# A nanobody interface on the N-terminal helix of CtpA

The nanobody covers a surface of the carboxy-terminal processing protease CtpA that is built around the first helix of the sequence shown, which may be a single domain of the protein. This helix presents a leucine, several small polar side chains and an aspartate. Beside it, a strand runs into a loop, offering a hydrophobic patch with an acidic edge.

Target sequence: MHEQLLTSVLSDLNSSSVDITSSAVISTDGLPIAHLLPDSVDADRVGAMSAALLALGNRTTRELACGELEQVIVKGKTGYTLLIQAGGSNVLCLTAKESAKLGLILLDARRAARSIVDITK

Starting nanobody: QVQLQESGGGLVQPGGSLRLSCAASGSISSFNLMGWYRQDPGKGRELVALIESDGETNYAGSVKGRFTISRDNAKNTVYLEMSSLKPEDTAVYYCNAKRRLSKSRFESFWGQGTQVTVSS

The two are predicted to dock like this:
């Protein structure tokens, strides 16, 4: 059962920066596998939104010849939502505050994504 | 604050065994997850094994079948029994304990680490 290992990875990711507010591991089909999300957030909706963004991102990079999709970044007025590929089967979703230094967040997120691949293969 | 103290590391030959202990300064029954991580110089910490408050265990693939995590609530201690040790298991091993604060947050506590060296 991978859920507890994935939860520990997400916990460590969330602790790596005061600016990371939530995270989840989602299959490319949109199924939430593990998540640390607030009560106000529906994990199934996050899964569905993540799958749709990933699919559109994959289409965009293919159509515009940008190579394989690595990440999707959605910037709102008060924060970010990041989707990071975690192998062929999963995506790491995280949210961060507006004050986040994106380069540092991405470094930590890519490390977490590698751990997710190692756990789920 | 809860303090974690690891012990039991050392030098051992390939194929050998070691038992690591992680003693907590307070009750471990309040922790949702406890576990062991390891770190090679110049690399990030790698999750090795987890034990839940109900005794359920999970292992990284690289140690499954060779390592066993266990807990003794009366002694406030978590153990890692390591057998069939390989040079690749050489690392500093850290104890970690997590307590859930909310659906999106854990409070996390770390030990200072104990060195395990496997060499012929």
């Amino acid at each position: 059962m991978h859920e507890q290992l994935l939860t520990s990875v997400l916990s460590d990711l969330n602790s790596s920066s005061v600016d990371i507010t939530s995270s989840a591991v989602i299959s490319t089909d949109g199924l939430p596998i593990a998540h640390l999300l607030p009560d106000s957030v529906d994990a199934d909706r996050v899964g569905a939104m993540s799958a749709a963004l990933l699919a559109l991102g994959n289409r965009t990079t293919r159509e515009l010849a940008c190579g394989e999709l690595e990440q999707v970044i959605v910037k709102g007025k008060t924060g970010y939502t990041l989707l990071i590929q975690a192998g062929g089967s999963n995506v790491l979703c995280l949210t961060a505050k507006e004050s986040a230094k994106l380069g540092l967040i991405l470094l930590d997120a890519r490390r977490a994504a590698r751990s997710i691949v190692d756990i789920t293969k | 604050q809860v303090q974690l103290q690891e012990s039991g590391g050392g030098l051992v030959q390939p194929g050998g065994s070691l038992r690591l202990s992680c003693a907590a300064s307070g009750s471990i029954s309040s922790f949702n997850l406890m576990g062991w991580y390891r770190q090679d110089p110049g690399k990030g910490r790698e999750l090795v094994a987890l034990i839940e408050s109900d005794g359920e265990t999970n292992y990284a693939g690289s140690v499954k079948g060779r390592f066993t995590i266990s807990r003794d609530n009366a002694k406030n201690t978590v153990y890692l029994e390591m057998s069939s040790l390989k040079p690749e298991d050489t690392a500093v091993y850290y104890c970690n304990a997590k307590r859930r604060l909310s659906k999106s947050r854990f409070e996390s506590f770390w030990g200072q680490g104990t060195q395990v060296t496997v060499s012929s």

Residues are numbered sequentially along each chain, not by an antibody scheme, and belong to the binder unless marked as the target's. All structures are computed, and every statement about binding is a prediction from a modeled interface, not a measurement.

At the start, framework L47 and CDR2 residues L50, E52 and N58 gather around target Q4 and L5. Farther along the helix, Y37 and K98 make polar contacts with target S8 and D12, while CDR3 reaches across to target L36, L37 and D39.

## The CDR2 edge and the CDR3 loop

The first step, E52Y in CDR2, is computed to be strongly unfavorable. The glutamate rests against target Q4, whereas the tyrosine variant has no reliable placement on the target. The ring may be too bulky for this spot, or the lost charge may matter.

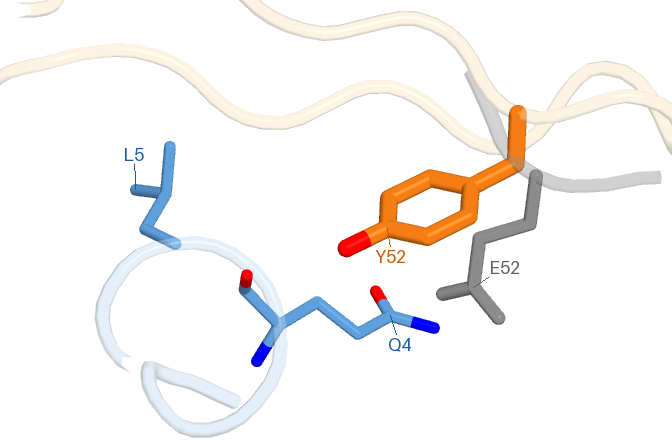
E52Y beside target Q4 and L5, with the old side chain in gray, the new one in orange and target residues in blue. Dashes in these pictures mark polar contacts in a single prediction; some don't hold up in repeat predictions, and the text doesn't count them.

With R100Q in CDR3, predicted binding is much weaker. The arginine only grazes target L36, yet the glutamine variant yields no convincing complex. So marginal a contact does not explain the loss, and the starting design stands.

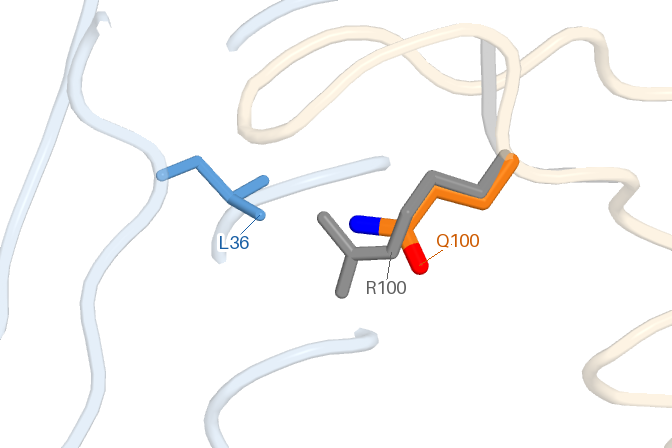
R100Q near target L36, with the variant laid onto the earlier design's pose.

K103S, also in CDR3, is predicted to be beneficial. The lysine lies against target D39 and forms a salt bridge with it. Serine instead hydrogen-bonds to that side chain and to the backbone of target L37 and D39. A short hydroxyl group fastened to the main chain plausibly holds the loop more precisely than a flexible ion pair does. The swap is carried forward.

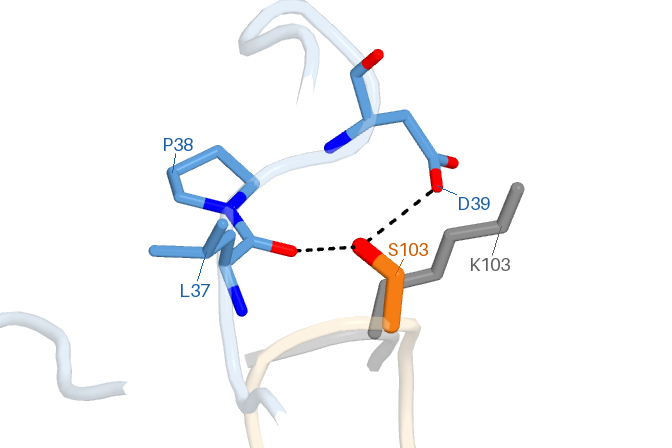
K103S with target L37, P38 and D39.

At the same position, S103F greatly reduces predicted binding relative to the best design so far. Phenylalanine cannot reproduce the hydroxyl's hydrogen bonds to target L37 and D39, and no dependable pose emerges. Its ring probably also crowds the target loop, and serine stays.

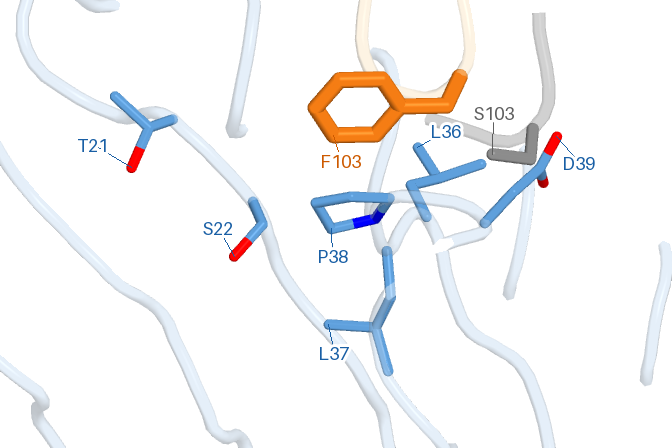
S103F among target T21, S22 and L36 to D39.

The swap R100I is predicted to be highly deleterious. Arginine brushes target T7 and L36, while the isoleucine variant cannot be placed with confidence. A nearby target leucine is apparently not enough to make a hydrophobic side chain suitable here.

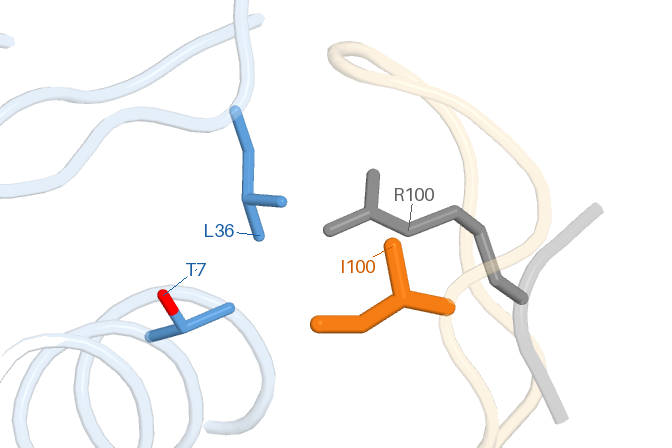
R100I near target T7 and L36.

## The target helix and its flanks

Predicted binding is improved by N58E in CDR2. Asparagine contacts only target L5, but glutamate lies along target H2, Q4 and L5 and hydrogen-bonds to the backbone of the latter two. The first turn of a helix has unpaired amide groups and a partial positive charge, so the carboxylate probably acts as a cap. Nearby, L47 and K98 gain packing against target S8 as L50 loses it. The best design so far becomes N58E/K103S.

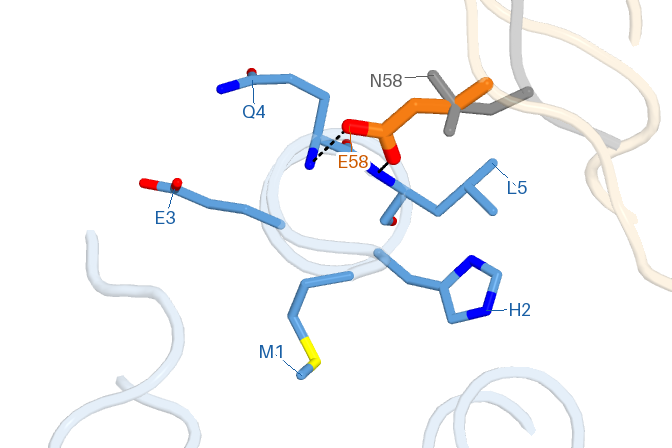
N58E with target residues M1 to L5.

In CDR3, F106Y is computed to be unfavorable. Both rings sit against target T7, S11 and L36, between helix and strand, so the contacts alone do not account for the difference. One possibility is that the added hydroxyl is partly buried without a hydrogen-bond partner. Phenylalanine is retained.

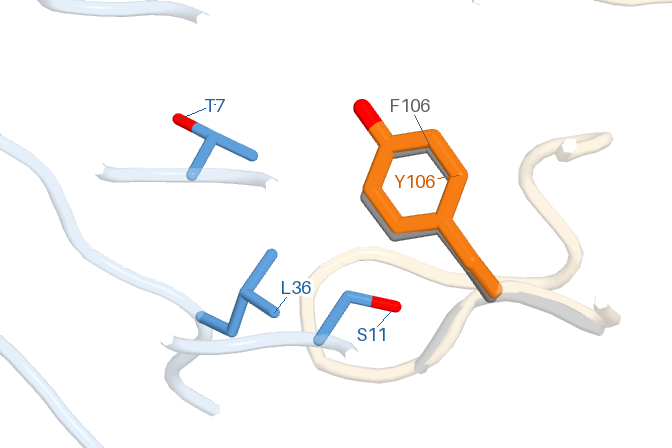
F106Y with target T7, S11 and L36.

Next door, R105L makes predicted binding far weaker. The arginine has only glancing contact with target N14 and I20, but with leucine the complex is no longer well defined. The reach or hydrogen-bonding ability of arginine may matter more than those faint contacts suggest.

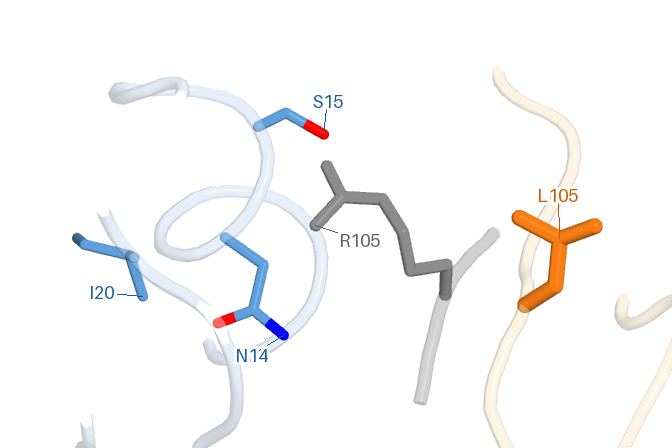
R105L near target N14, S15 and I20.

Back in CDR2, E58Y is predicted to be strongly deleterious. Glutamate's packing and backbone hydrogen bonds at the start of the target helix give way to an uncertain pose. This fits the capping interpretation, since a large neutral phenol is a poor substitute for a carboxylate.

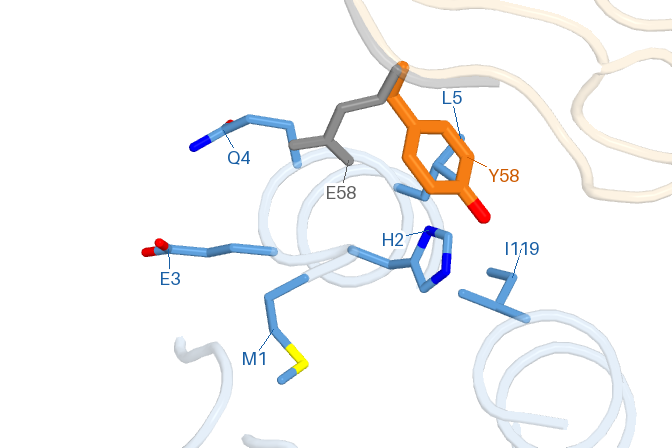
E58Y with target M1 to L5 and I119, the variant laid onto the earlier design's pose.

With E58V, predicted binding is sharply reduced. The nanobody adopts a different pose, in which valine meets target D118 and I119 instead of target H2, Q4 and L5. Valine's side chain cannot accept hydrogen bonds from the helix backbone. Asparagine, tyrosine and valine all trail glutamate, which suggests that its combination of reach and charge suits this site.

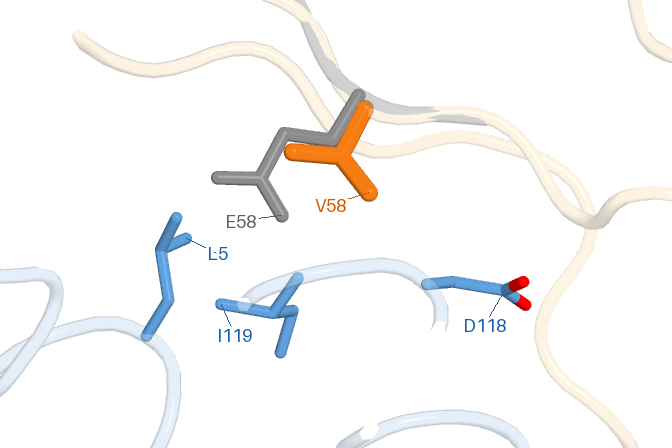
E58V with target L5, D118 and I119, the old binder laid onto the new pose.

The CDR3 swap R100T is computed to be very unfavorable. Arginine again makes only a faint contact with target L36, and threonine leaves no trustworthy pose. Amide, hydrophobic and hydroxyl replacements have now fared alike. R100 may therefore support the shape of CDR3 or supply useful charge, although its target contacts establish neither role.

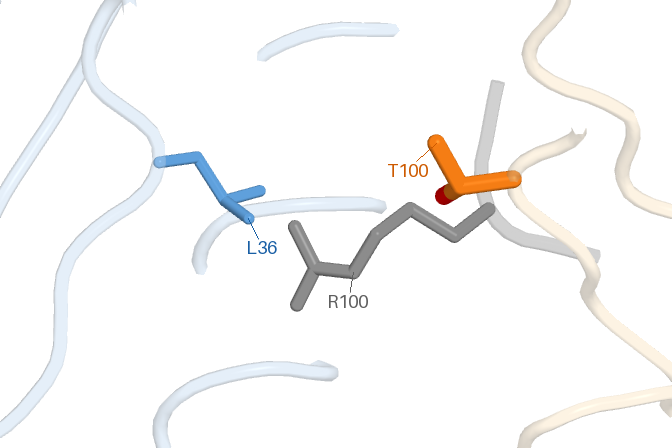
R100T near target L36, with the variant overlaid on the earlier design's pose.

## The CDR3 contact patch and CDR1

Predicted binding is weaker with S103N. Asparagine still touches target D39 and hydrogen-bonds to it, but serine's bonds to the backbone of target L37 and D39 disappear, including a link between the two main chains. Lysine also engages the aspartate without these bonds, so backbone recognition seems to be what distinguishes serine.

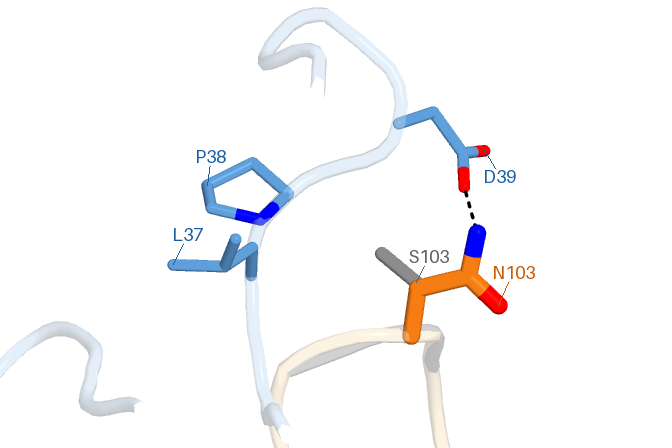
S103N with target L37, P38 and D39.

In CDR1, L33F is predicted to be deleterious. Leucine leans on target Q4, and phenylalanine extends that contact to target T7. Around target S8, Y37 gains a hydrogen bond while L47 and K98 lose their packing. The larger ring may shift how the helix is seated, at a cost that outweighs the added contact. The best design so far remains N58E/K103S.

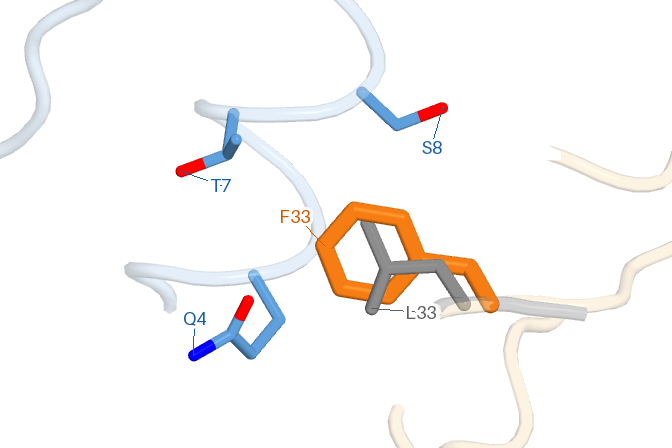
L33F beside target Q4, T7 and S8.

With S104T in CDR3, predicted binding is stronger. Threonine preserves the hydrogen bond from its own backbone to target N14 and the packing against target L37 and P38, and it also reaches target L36. Its extra methyl group probably fills out this hydrophobic patch. S103 gives up its bond to the side chain of target D39 but gains contact with target P38, and R105 settles against target N14. The swap joins N58E/K103S.

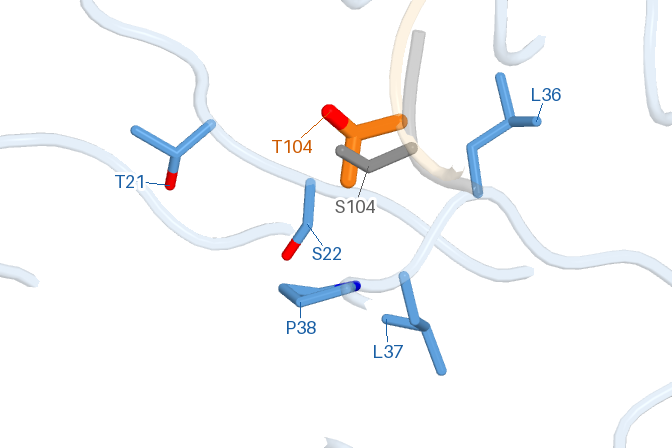
S104T among target T21, S22, L36, L37 and P38.

M34T in CDR1 leaves predicted binding essentially unchanged. Neither side chain makes a persistent contact with the target, consistent with a position that usually points into the nanobody core. Methionine is kept.

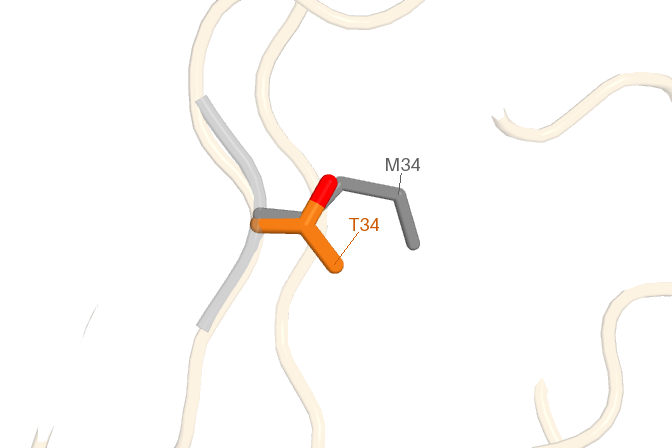
M34T, with no target residue close enough to be drawn.

The neighboring swap L33Y is computed to be unfavorable. Like phenylalanine, tyrosine touches target T7 as well as target Q4. Again Y37 gains a hydrogen bond to target S8 while L47 loses contact with it. The repeated pattern suggests that an aromatic ring here disturbs the fit along the helix.

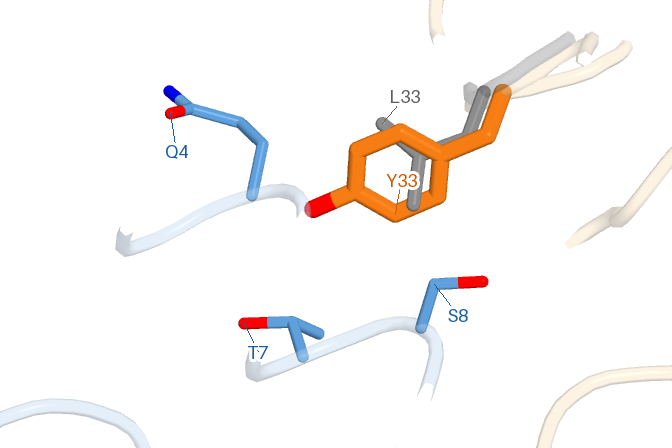
L33Y beside target Q4, T7 and S8.

With F106N in CDR3, predicted binding is greatly reduced. Phenylalanine spans target T7, S11 and L36, whereas the asparagine variant has no credible docked arrangement. A small polar amide presumably cannot replace the broad nonpolar surface that bridges helix and strand.

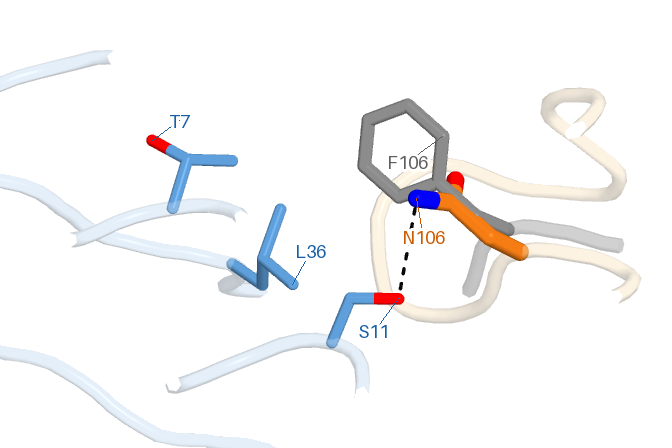
F106N with target T7, S11 and L36.

## The interface as a whole

The best design overall carries N58E/K103S/S104T. Its predicted binding is far stronger than that of the starting nanobody, and its interface is modeled with confidence.

Final nanobody: QVQLQESGGGLVQPGGSLRLSCAASGSISSFNLMGWYRQDPGKGRELVALIESDGETEYAGSVKGRFTISRDNAKNTVYLEMSSLKPEDTAVYYCNAKRRLSSTRFESFWGQGTQVTVSS

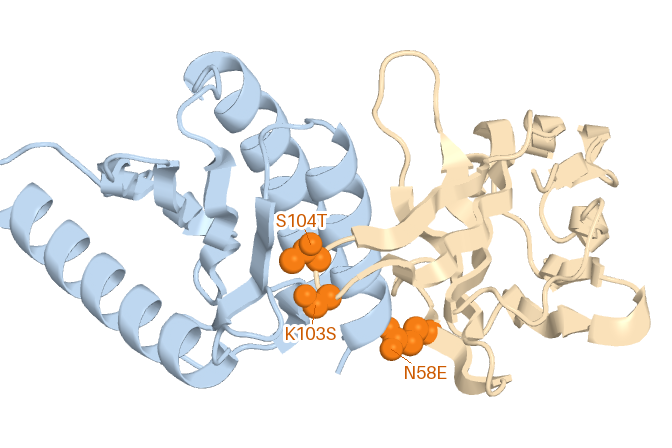
The final complex, with the target in pale blue, the binder in pale orange and the side chains of N58E/K103S/S104T as orange spheres.

The predictions favor a binder that grips exposed target backbone on both sides of the site. At the start of the helix, this calls for glutamate at position 58. At the loop from target L37 to D39, it calls for the small hydroxyl side chain of serine at 103, with threonine at 104 adding hydrophobic contact. Between these anchors, phenylalanine is preferred at 106, where it joins helix to strand. L47 and L50 cover target L5, while Y37 and K98 pair with target D12, although these positions were not varied.

The predictions also favor keeping E52 and both R100 and R105. In the final model R105 hydrogen-bonds to the backbone of target N14 and I20, while the role of R100 remains unexplained. The changes to avoid are aromatic rings at 33, 52, 58 and 103, loss of the carboxylate at 58, longer side chains at 103, added polarity at 106, and replacing either arginine merely because its contacts look slight.